# A nanobody against a Hydrotalea lipoprotein

The starting design is a 124-residue nanobody with no reliably modelled position on its target, a Hydrotalea lipoprotein (possibly just one domain of it). All structures and effects described here come from computation, not experiment.

Target: MKAKILMIFCLTGLIAGCSKNKYTTQPQLSLKSVSRTVVAKGQTLSFNIEFTDKEGDVQDSMWIQKVSKVCPTSPIANFTINFQVPNFPSTKNLKGNFDINFINNVTGTGYYYITGCGNVPDTCYFRFVLKDLAGHTSDTLVSPNIVLLP

Starting nanobody: QVQLQESGGGLVQAGGSLRLSCAASEHTDSIVAMGWFRQAPGKEREFVAAISLIFRSTYYADSVKGRFTISRDNAKRTQYLQMSSLKPEDTAVYYCAAKVKRDGRSDLGDFDYWGQGTQVTVSS

A model of the two together, with the target as the first chain:
């Protein structure tokens, strides 16, 4: 069964001509919110990540890595995913948000399935990198520690 | 297609140092990680080190941690494995590997392209 990432891409709107040299050529990421840091079985885990870019050419890819502190060699608990950012027109000084949604330890929900370290809680974190069309990558955004309950 | 060329192998005494190089072909824009593996005679190929070009992070097998360092020169499309405090048990053929971009899920151990290997021999 193929699980697809259910990603809701939201642009906060274009403020054309309102900012002069406000953003950098390297895309920037910041974590606006995390839905929760202790995630029971069947609960969602949602990240809202703000991005900015001077050229607005962020439509290459978003990269996400989950890293377990508890079972660091488990391929189920540790993975990388990437997806293409939706193709929209580039504008200068672009600002927007990614809503990234996971669900802990249940399948068949339409959310991207994650799981931890079997029968013990998994203390983990997520890394995020945005790559623009010119090949620039953001600095790595690192989430707070997240505990996935079995 | 990505073509990988290793160099820098050879004979070295225990406690010595050696630097391996791996150059990648002109399709480097699709490469997202590079790695080193090794295989001693009669043994399975084992992971040594990797570098993620996306997350700018390095990974090491426990057996080499603190002695080996992976690095990359992006302008030359070349990765390096600096090996220090070499032991006879490091004797193996060392392979360079590359992971290319693909949509969806992957783990650190999924490499798509492999070099031909370079021999490292550590004498006592």
């Amino acid at each position: 069964m193929k699980a697809k990432i259910l990603m809701i891409f939201c642009l906060t709107g274009l403020i054309a001509g309102c900012s002069k040299n406000k953003y950098t050529t390297q895309p920037q990421l910041s974590l606006k919110s995390v839905s929760r840091t202790v995630v029971a079985k069947g609960q969602t885990l949602s990240f809202n990540i703000e991005f900015t870019d001077k050229e607005g050419d962020v439509q290459d890819s978003m990269w996400i890595q989950k890293v377990s502190k508890v079972c660091p060699t488990s391929p189920i608990a540790n993975f990388t995913i990437n997806f293409q950012v939706p193709n929209f027109p580039s504008t200068k000084n672009l600002k927007g948000n990614f809503d990234i949604n996971f669900i802990n330890n249940v399948t068949g929900t339409g959310y991207y399935y994650i799981t931890g370290c079997g029968n013990v809680p998994d203390t983990c974190y997520f890394r995020f990198v945005l790559k623009d069309l010119a090949g620039h990558t953001s600095d790595t955004l690192v989430s707070p520690n997240i505990v996935l309950l079995p | 297609q990505v073509q990988l060329q290793e160099s820098g192998g050879g004979l070295v005494q225990a406690g010595g140092s050696l630097r391996l190089s791996c150059a990648a072909s002109e399709h480097t824009d699709s490469i997202v990680a590079m790695g080193w593996f090794r295989q001693a005679p009669g043994k399975e190929r084992e992971f040594v080190a990797a570098i993620s070009l996306i997350f700018r992070s390095t990974y090491y097998a426990d057996s080499v941690k603190g002695r080996f360092t992976i690095s990359r020169d992006n302008a030359k499309r070349t990765q390096y494995l600096q090996m220090s405090s070499l032991k006879p048990e490091d004797t193996a053929v060392y392979y360079c590997a590359a992971k290319v971009k693909r949509d969806g899920r992957s783990d650190l151990g999924d490499f798509d392209y492999w070099g031909q290997g370079t021999q490292v021999t550590v004498s006592s």

Numbering is sequential along each chain, not by an antibody scheme. All mutations are in the nanobody, and each mutant is built on and compared with the template, the best design so far.

## p.Asp107Gly/Leu108Asn

What do two neighbouring CDR3 mutations do?

Prediction: The mutant is expected to enhance affinity and becomes the template. A defined pose appears, with Asn108 lying against target Gln65, Asn78 and Phe79 and hydrogen-bonding to Lys66, Asn78 and Thr80, largely through their backbones. Gly107 only grazes the target. The amide plausibly supplies bonds that leucine cannot, though neither mutation is tested alone.

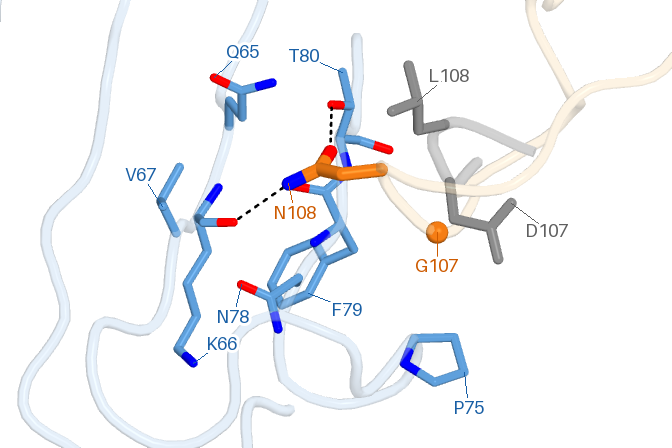
p.Asp107Gly/Leu108Asn near target Gln65, Asn78 and Thr80, with old side chains gray, new ones orange and target residues blue. Here and below, any dashes link polar atoms that lie close in one sampled model; some don't hold up in repeat predictions, and the text doesn't count them.

## p.Phe55Val/Ser57Tyr

Can CDR2 move its aromatic ring two positions along?

Prediction: This mutant is predicted to bind far worse, with no dependable pose. In the template, Phe55 nestles among target Trp63, Ile64, Gln65, Thr80, Arg127, Phe128 and Val129, while Ser57 hydrogen-bonds to Arg127. Valine is probably too small for that patch.

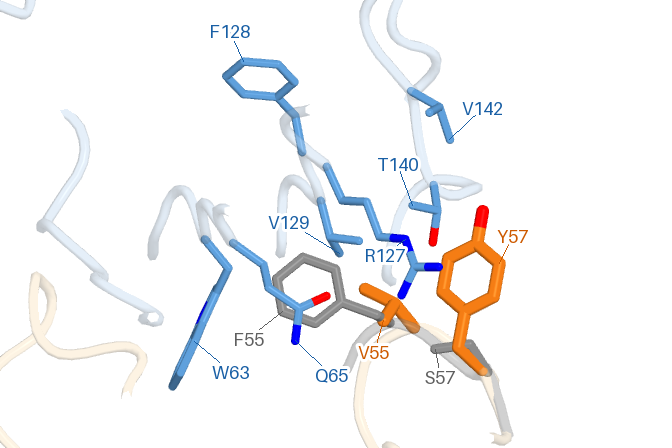
p.Phe55Val/Ser57Tyr overlaid on the template pose, near target Trp63, Arg127 and Val129.

## p.Arg56Leu/Gly104Tyr

What about greasier residues in CDR2 and CDR3?

Prediction: Expected affinity falls sharply, and the pose becomes uncertain. Leucine cannot reproduce Arg56's salt bridge to target Asp139 or its hydrogen bond to Thr137. Gly104 skims target residues 80–82, where tyrosine may not fit.

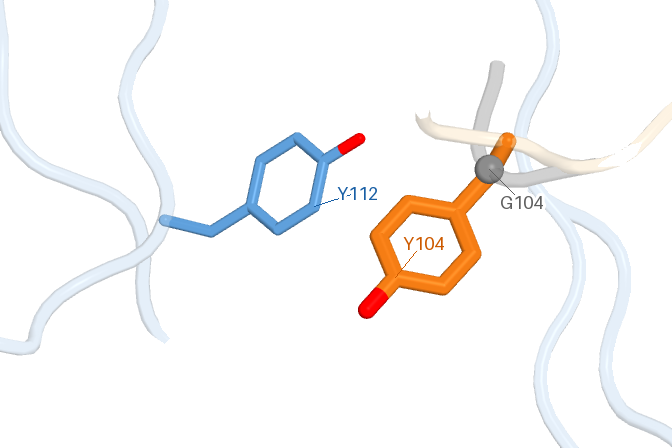
p.Gly104Tyr overlaid on the template pose, near target Tyr112.

## p.Ser52Asn/Asn108Leu

What if leucine returns to 108, alongside a CDR2 asparagine?

Prediction: The pair is expected to reduce affinity greatly, leaving no clear pose. Ser52 has no stable target contact, so losing Asn108's side-chain hydrogen bonds is the likelier cause.

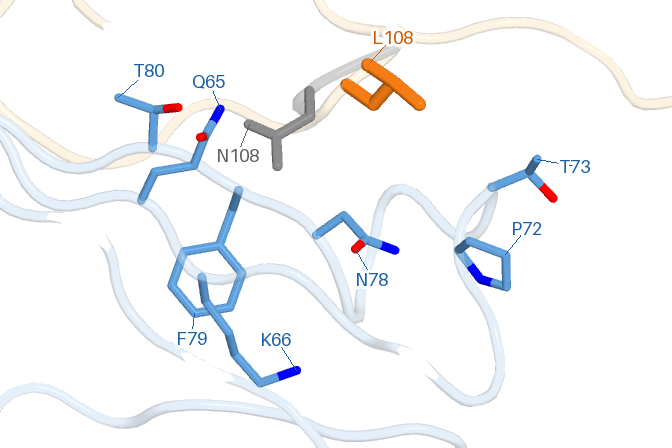
p.Asn108Leu near target Gln65, Lys66 and Thr80.

## p.Asp103Glu/Gly109Arg

How does CDR3 respond to two longer side chains?

Prediction: The mutant is predicted to bind far better and becomes the template. Neither old residue holds a steady contact. Now Glu103 rests on target Phe83 and hydrogen-bonds to the Gln84 backbone, while Arg109 meets Thr73, so extra reach may help.

Elsewhere, binder Lys101 gains a salt bridge to target Asp60, though it also nears the like-charged Lys131, and Asn108 gains a bond to Gln65. Binder Tyr59 and Arg105 lose their packing against Arg127 and Ile81, respectively.

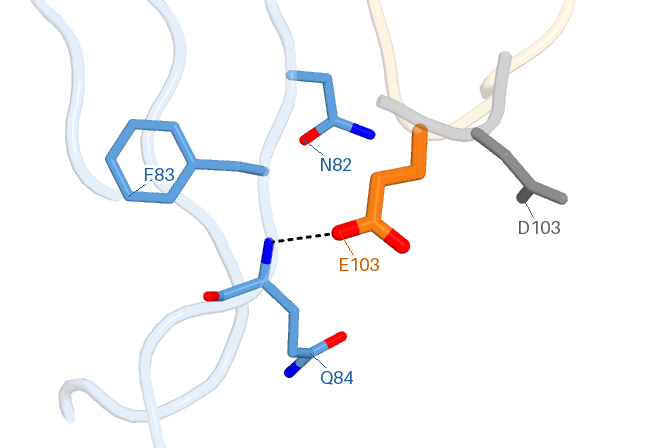
p.Asp103Glu near target Phe83 and Gln84, with the old binder overlaid on the new pose.

## p.Lys101Ile/Gly104Ala

Does CDR3 accept two aliphatic replacements?

Prediction: It is predicted to bind much worse, without a settled pose. Lys101 pairs with target Asp60 and leans on Trp63, and isoleucine cannot form that salt bridge. Gly104 bonds backbone to backbone with target Asn82, an arrangement that even a methyl group might disturb.

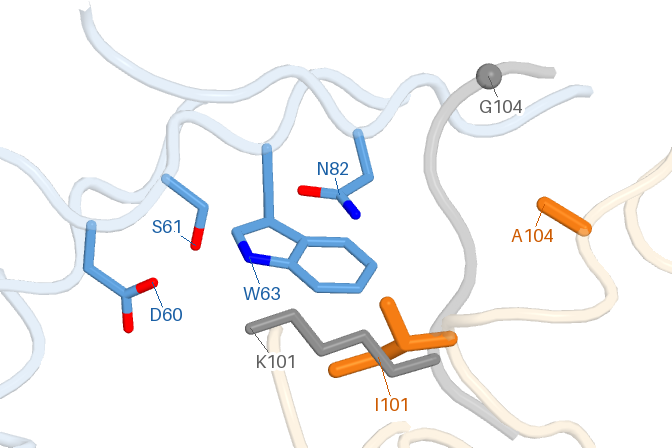
p.Lys101Ile/Gly104Ala overlaid on the template pose, near target Asp60, Trp63 and Asn82.

## p.Ile54Met/Asn108His

Are modest chemical changes in both loops tolerated?

Prediction: These mutations are expected to reduce affinity severely, and no reliable pose emerges. Ile54 sits against target Trp63 and Val129, where unbranched methionine may fit differently. Histidine's ring may miss the geometry of Asn108's bonds.

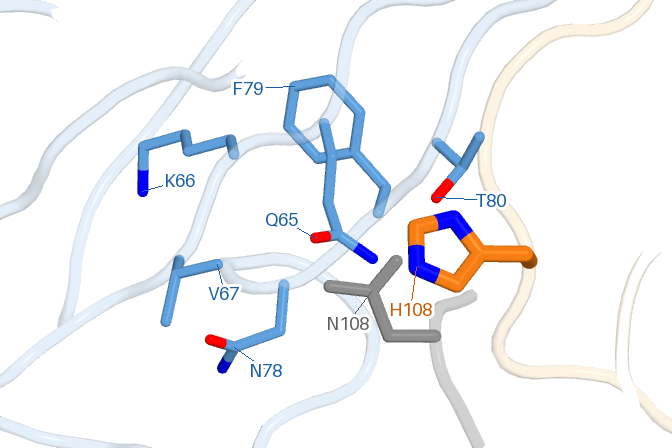
p.Asn108His overlaid on the template pose, near target Gln65, Lys66 and Thr80.

## p.Arg105Ile/Asn108Leu

What happens when two polar CDR3 residues turn hydrophobic?

Prediction: The mutant is predicted to bind worse. Leu108 keeps asparagine's packing but none of its hydrogen bonds. Ile105 still touches target Phe79, but loses arginine's contact with Tyr112 and its bonds to the Ile76 and Tyr113 backbones. Packing alone seems insufficient here.

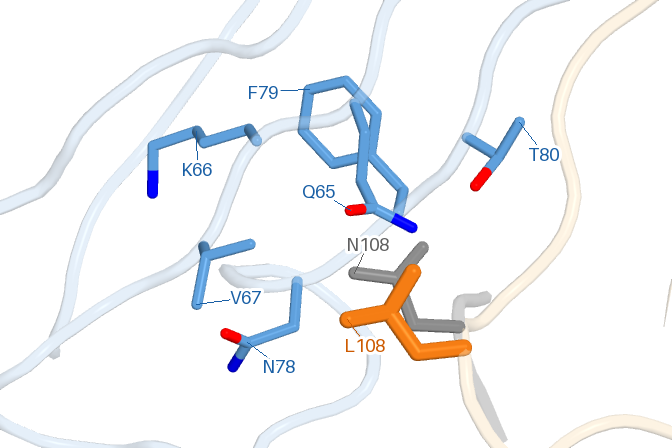
p.Asn108Leu near target Gln65, Asn78, Phe79 and Thr80.

## p.Ser57Gly/Ser106Ile

Can one serine shrink while another grows?

Prediction: Expected affinity drops steeply, and the placement becomes unclear. Ser57 in CDR2 only brushes target Arg127, but Ser106 in CDR3 pairs its backbone with Thr80. Bulky isoleucine might obstruct that pairing.

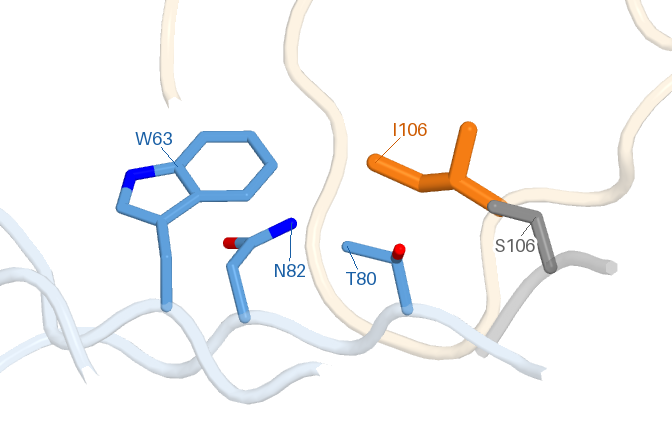
p.Ser106Ile near target Trp63, Thr80 and Asn82.

## p.Phe55Val/Tyr59Ser

How does CDR2 fare with two fewer rings?

Prediction: It is predicted to bind far worse, with no trustworthy pose. Phe55's broad packing is again given up, this time together with the tyrosine that hydrogen-bonds to target Gln65 and Arg127.

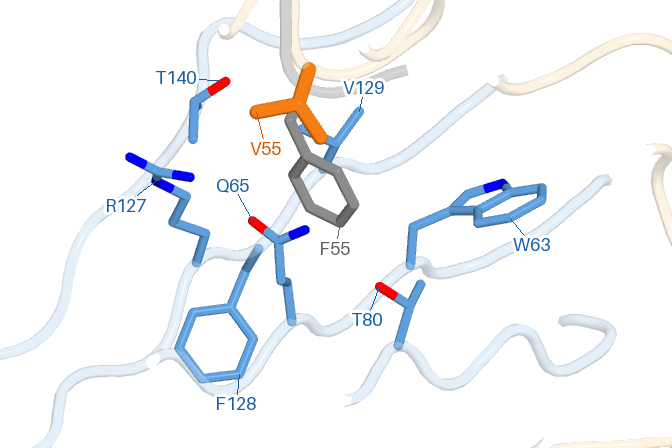
p.Phe55Val overlaid on the template pose, near target Trp63, Arg127 and Val129.

## p.Gly104Asp/Ser106Glu

What do two more acids do in CDR3?

Prediction: They are expected to reduce affinity greatly. The pose shifts, and although Glu106 keeps the backbone bond to target Thr80, Asp104 loses the one to Asn82. Binder Arg105 also lets go of Ile76. Every Gly104 replacement so far fares badly, suggesting a need for glycine, though each comes with a second mutation.

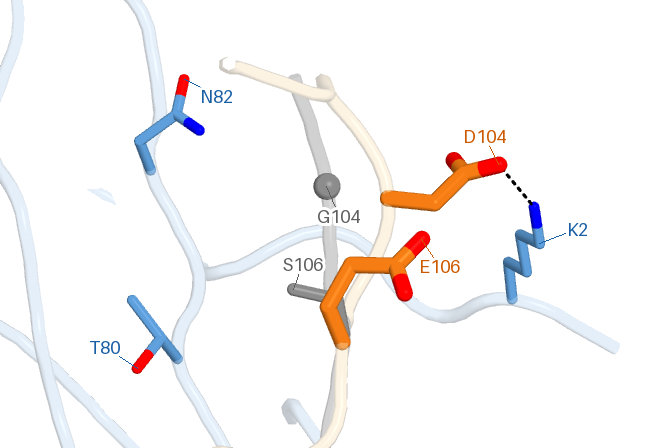
p.Gly104Asp/Ser106Glu near target Thr80 and Asn82.

## p.Lys101Ser/Gly107Arg

Can a positive charge move along CDR3?

Prediction: The mutant is predicted to bind much worse. Ser101 still touches target Trp63 but forfeits the Asp60 salt bridge. Arg107, like glycine, makes only glancing contact, and binder Asn108 loses its bond to Gln65.

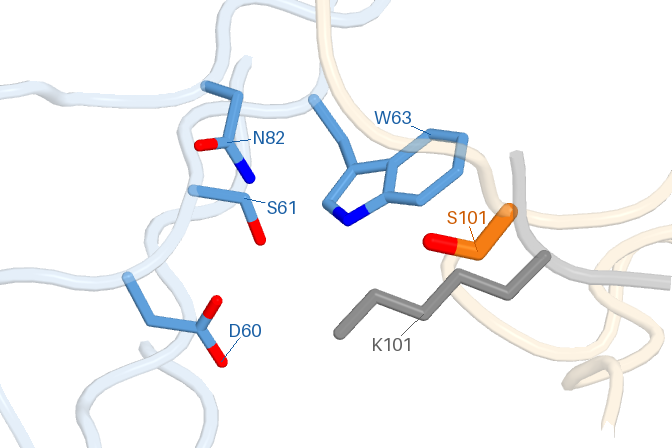
p.Lys101Ser near target Asp60 and Trp63.

## p.Phe55Asp/Arg105Ile

What if CDR2 gains a charge and CDR3 loses one?

Prediction: This pair is expected to reduce affinity. The nanobody adopts a different pose, with Asp55 bonding to target Thr73 and Ile105 lying against Gln65, Arg127 and Val129. Aspartate presumably suits phenylalanine's largely hydrophobic site poorly.

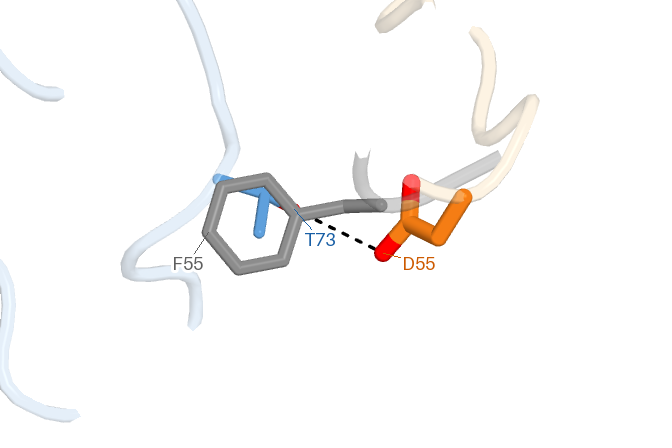
p.Phe55Asp near target Thr73, with the old binder overlaid on the new pose.

## p.Arg56Asp/Tyr59Glu

What do two acids do in CDR2?

Prediction: The mutant is predicted to bind far better and becomes the template. Yet Asp56 abandons arginine's hydrogen bonds to target Thr137 and Ser138, and Glu59 trades tyrosine's bonds to Gln65 and Arg127 for a faint touch on Pro72. The contacts do not explain the gain. It does suggest that losing Arg56 or Tyr59 need not have caused the earlier setbacks.

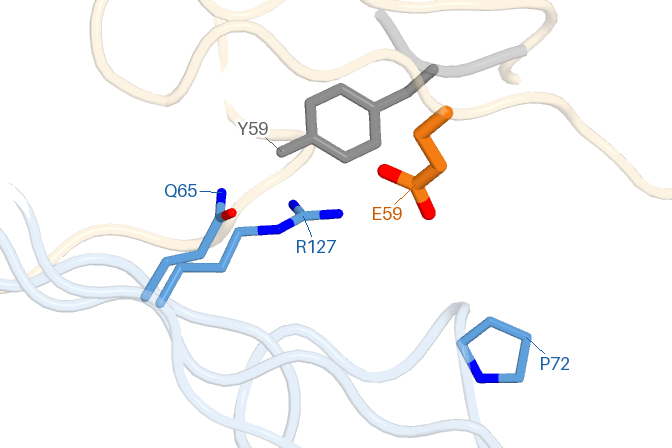
p.Tyr59Glu near target Gln65, Pro72 and Arg127.

## p.Lys99Arg/Arg105Trp

How does CDR3 take a swap of basic residues and an added ring?

Prediction: The mutant is predicted to bind about as well, so the template stays. Arg99 grazes target Thr80, where lysine makes no lasting contact. Trp105 lies on Pro75 and Phe79, perhaps offsetting the loss of arginine's hydrogen bonds.

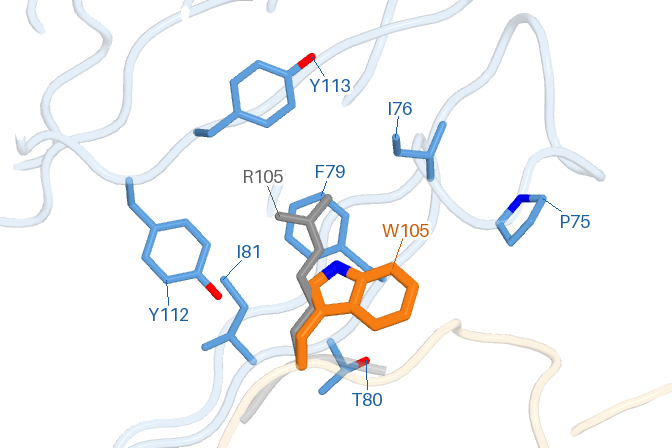
p.Arg105Trp near target Pro75, Phe79 and Tyr112.

## What this target asks of a binder

The best design carries p.Arg56Asp/Tyr59Glu/Asp103Glu/Asp107Gly/Leu108Asn/Gly109Arg. It has a confidently modelled interface and is predicted to bind far better than the start.

Final nanobody: QVQLQESGGGLVQAGGSLRLSCAASEHTDSIVAMGWFRQAPGKEREFVAAISLIFDSTEYADSVKGRFTISRDNAKRTQYLQMSSLKPEDTAVYYCAAKVKREGRSGNRDFDYWGQGTQVTVSS

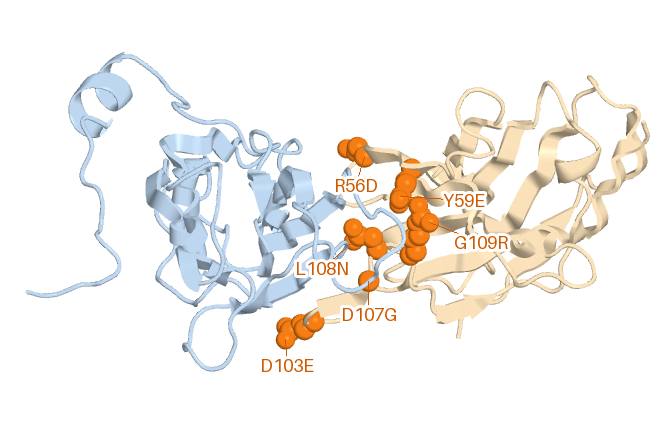
The final complex, with the target pale blue, the binder pale orange and side chains that differ from the start as orange spheres.

Because the mutations come in pairs, single-position preferences are inferences. The predictions favor hydrophobic cover for the target's strand surface around Trp63 and Val129, supplied by binder Phe55 and Ile54, with Val32 and Lys101 also on Trp63. They also favor a CDR3 that hydrogen-bonds along target residues 78–82, using glycine at 104, a small serine at 106 and asparagine at 108.

Position 105 appears to suit a large side chain on target Phe79, either arginine or tryptophan. Lysine is favored at 101, although its salt bridge is absent from the final model. Glu103 with Arg109, and Asp56 with Glu59, are favored as pairs. The predictions argue against shrinking Phe55, enlarging Gly104 or Ser106, and replacing Asn108 with leucine or histidine.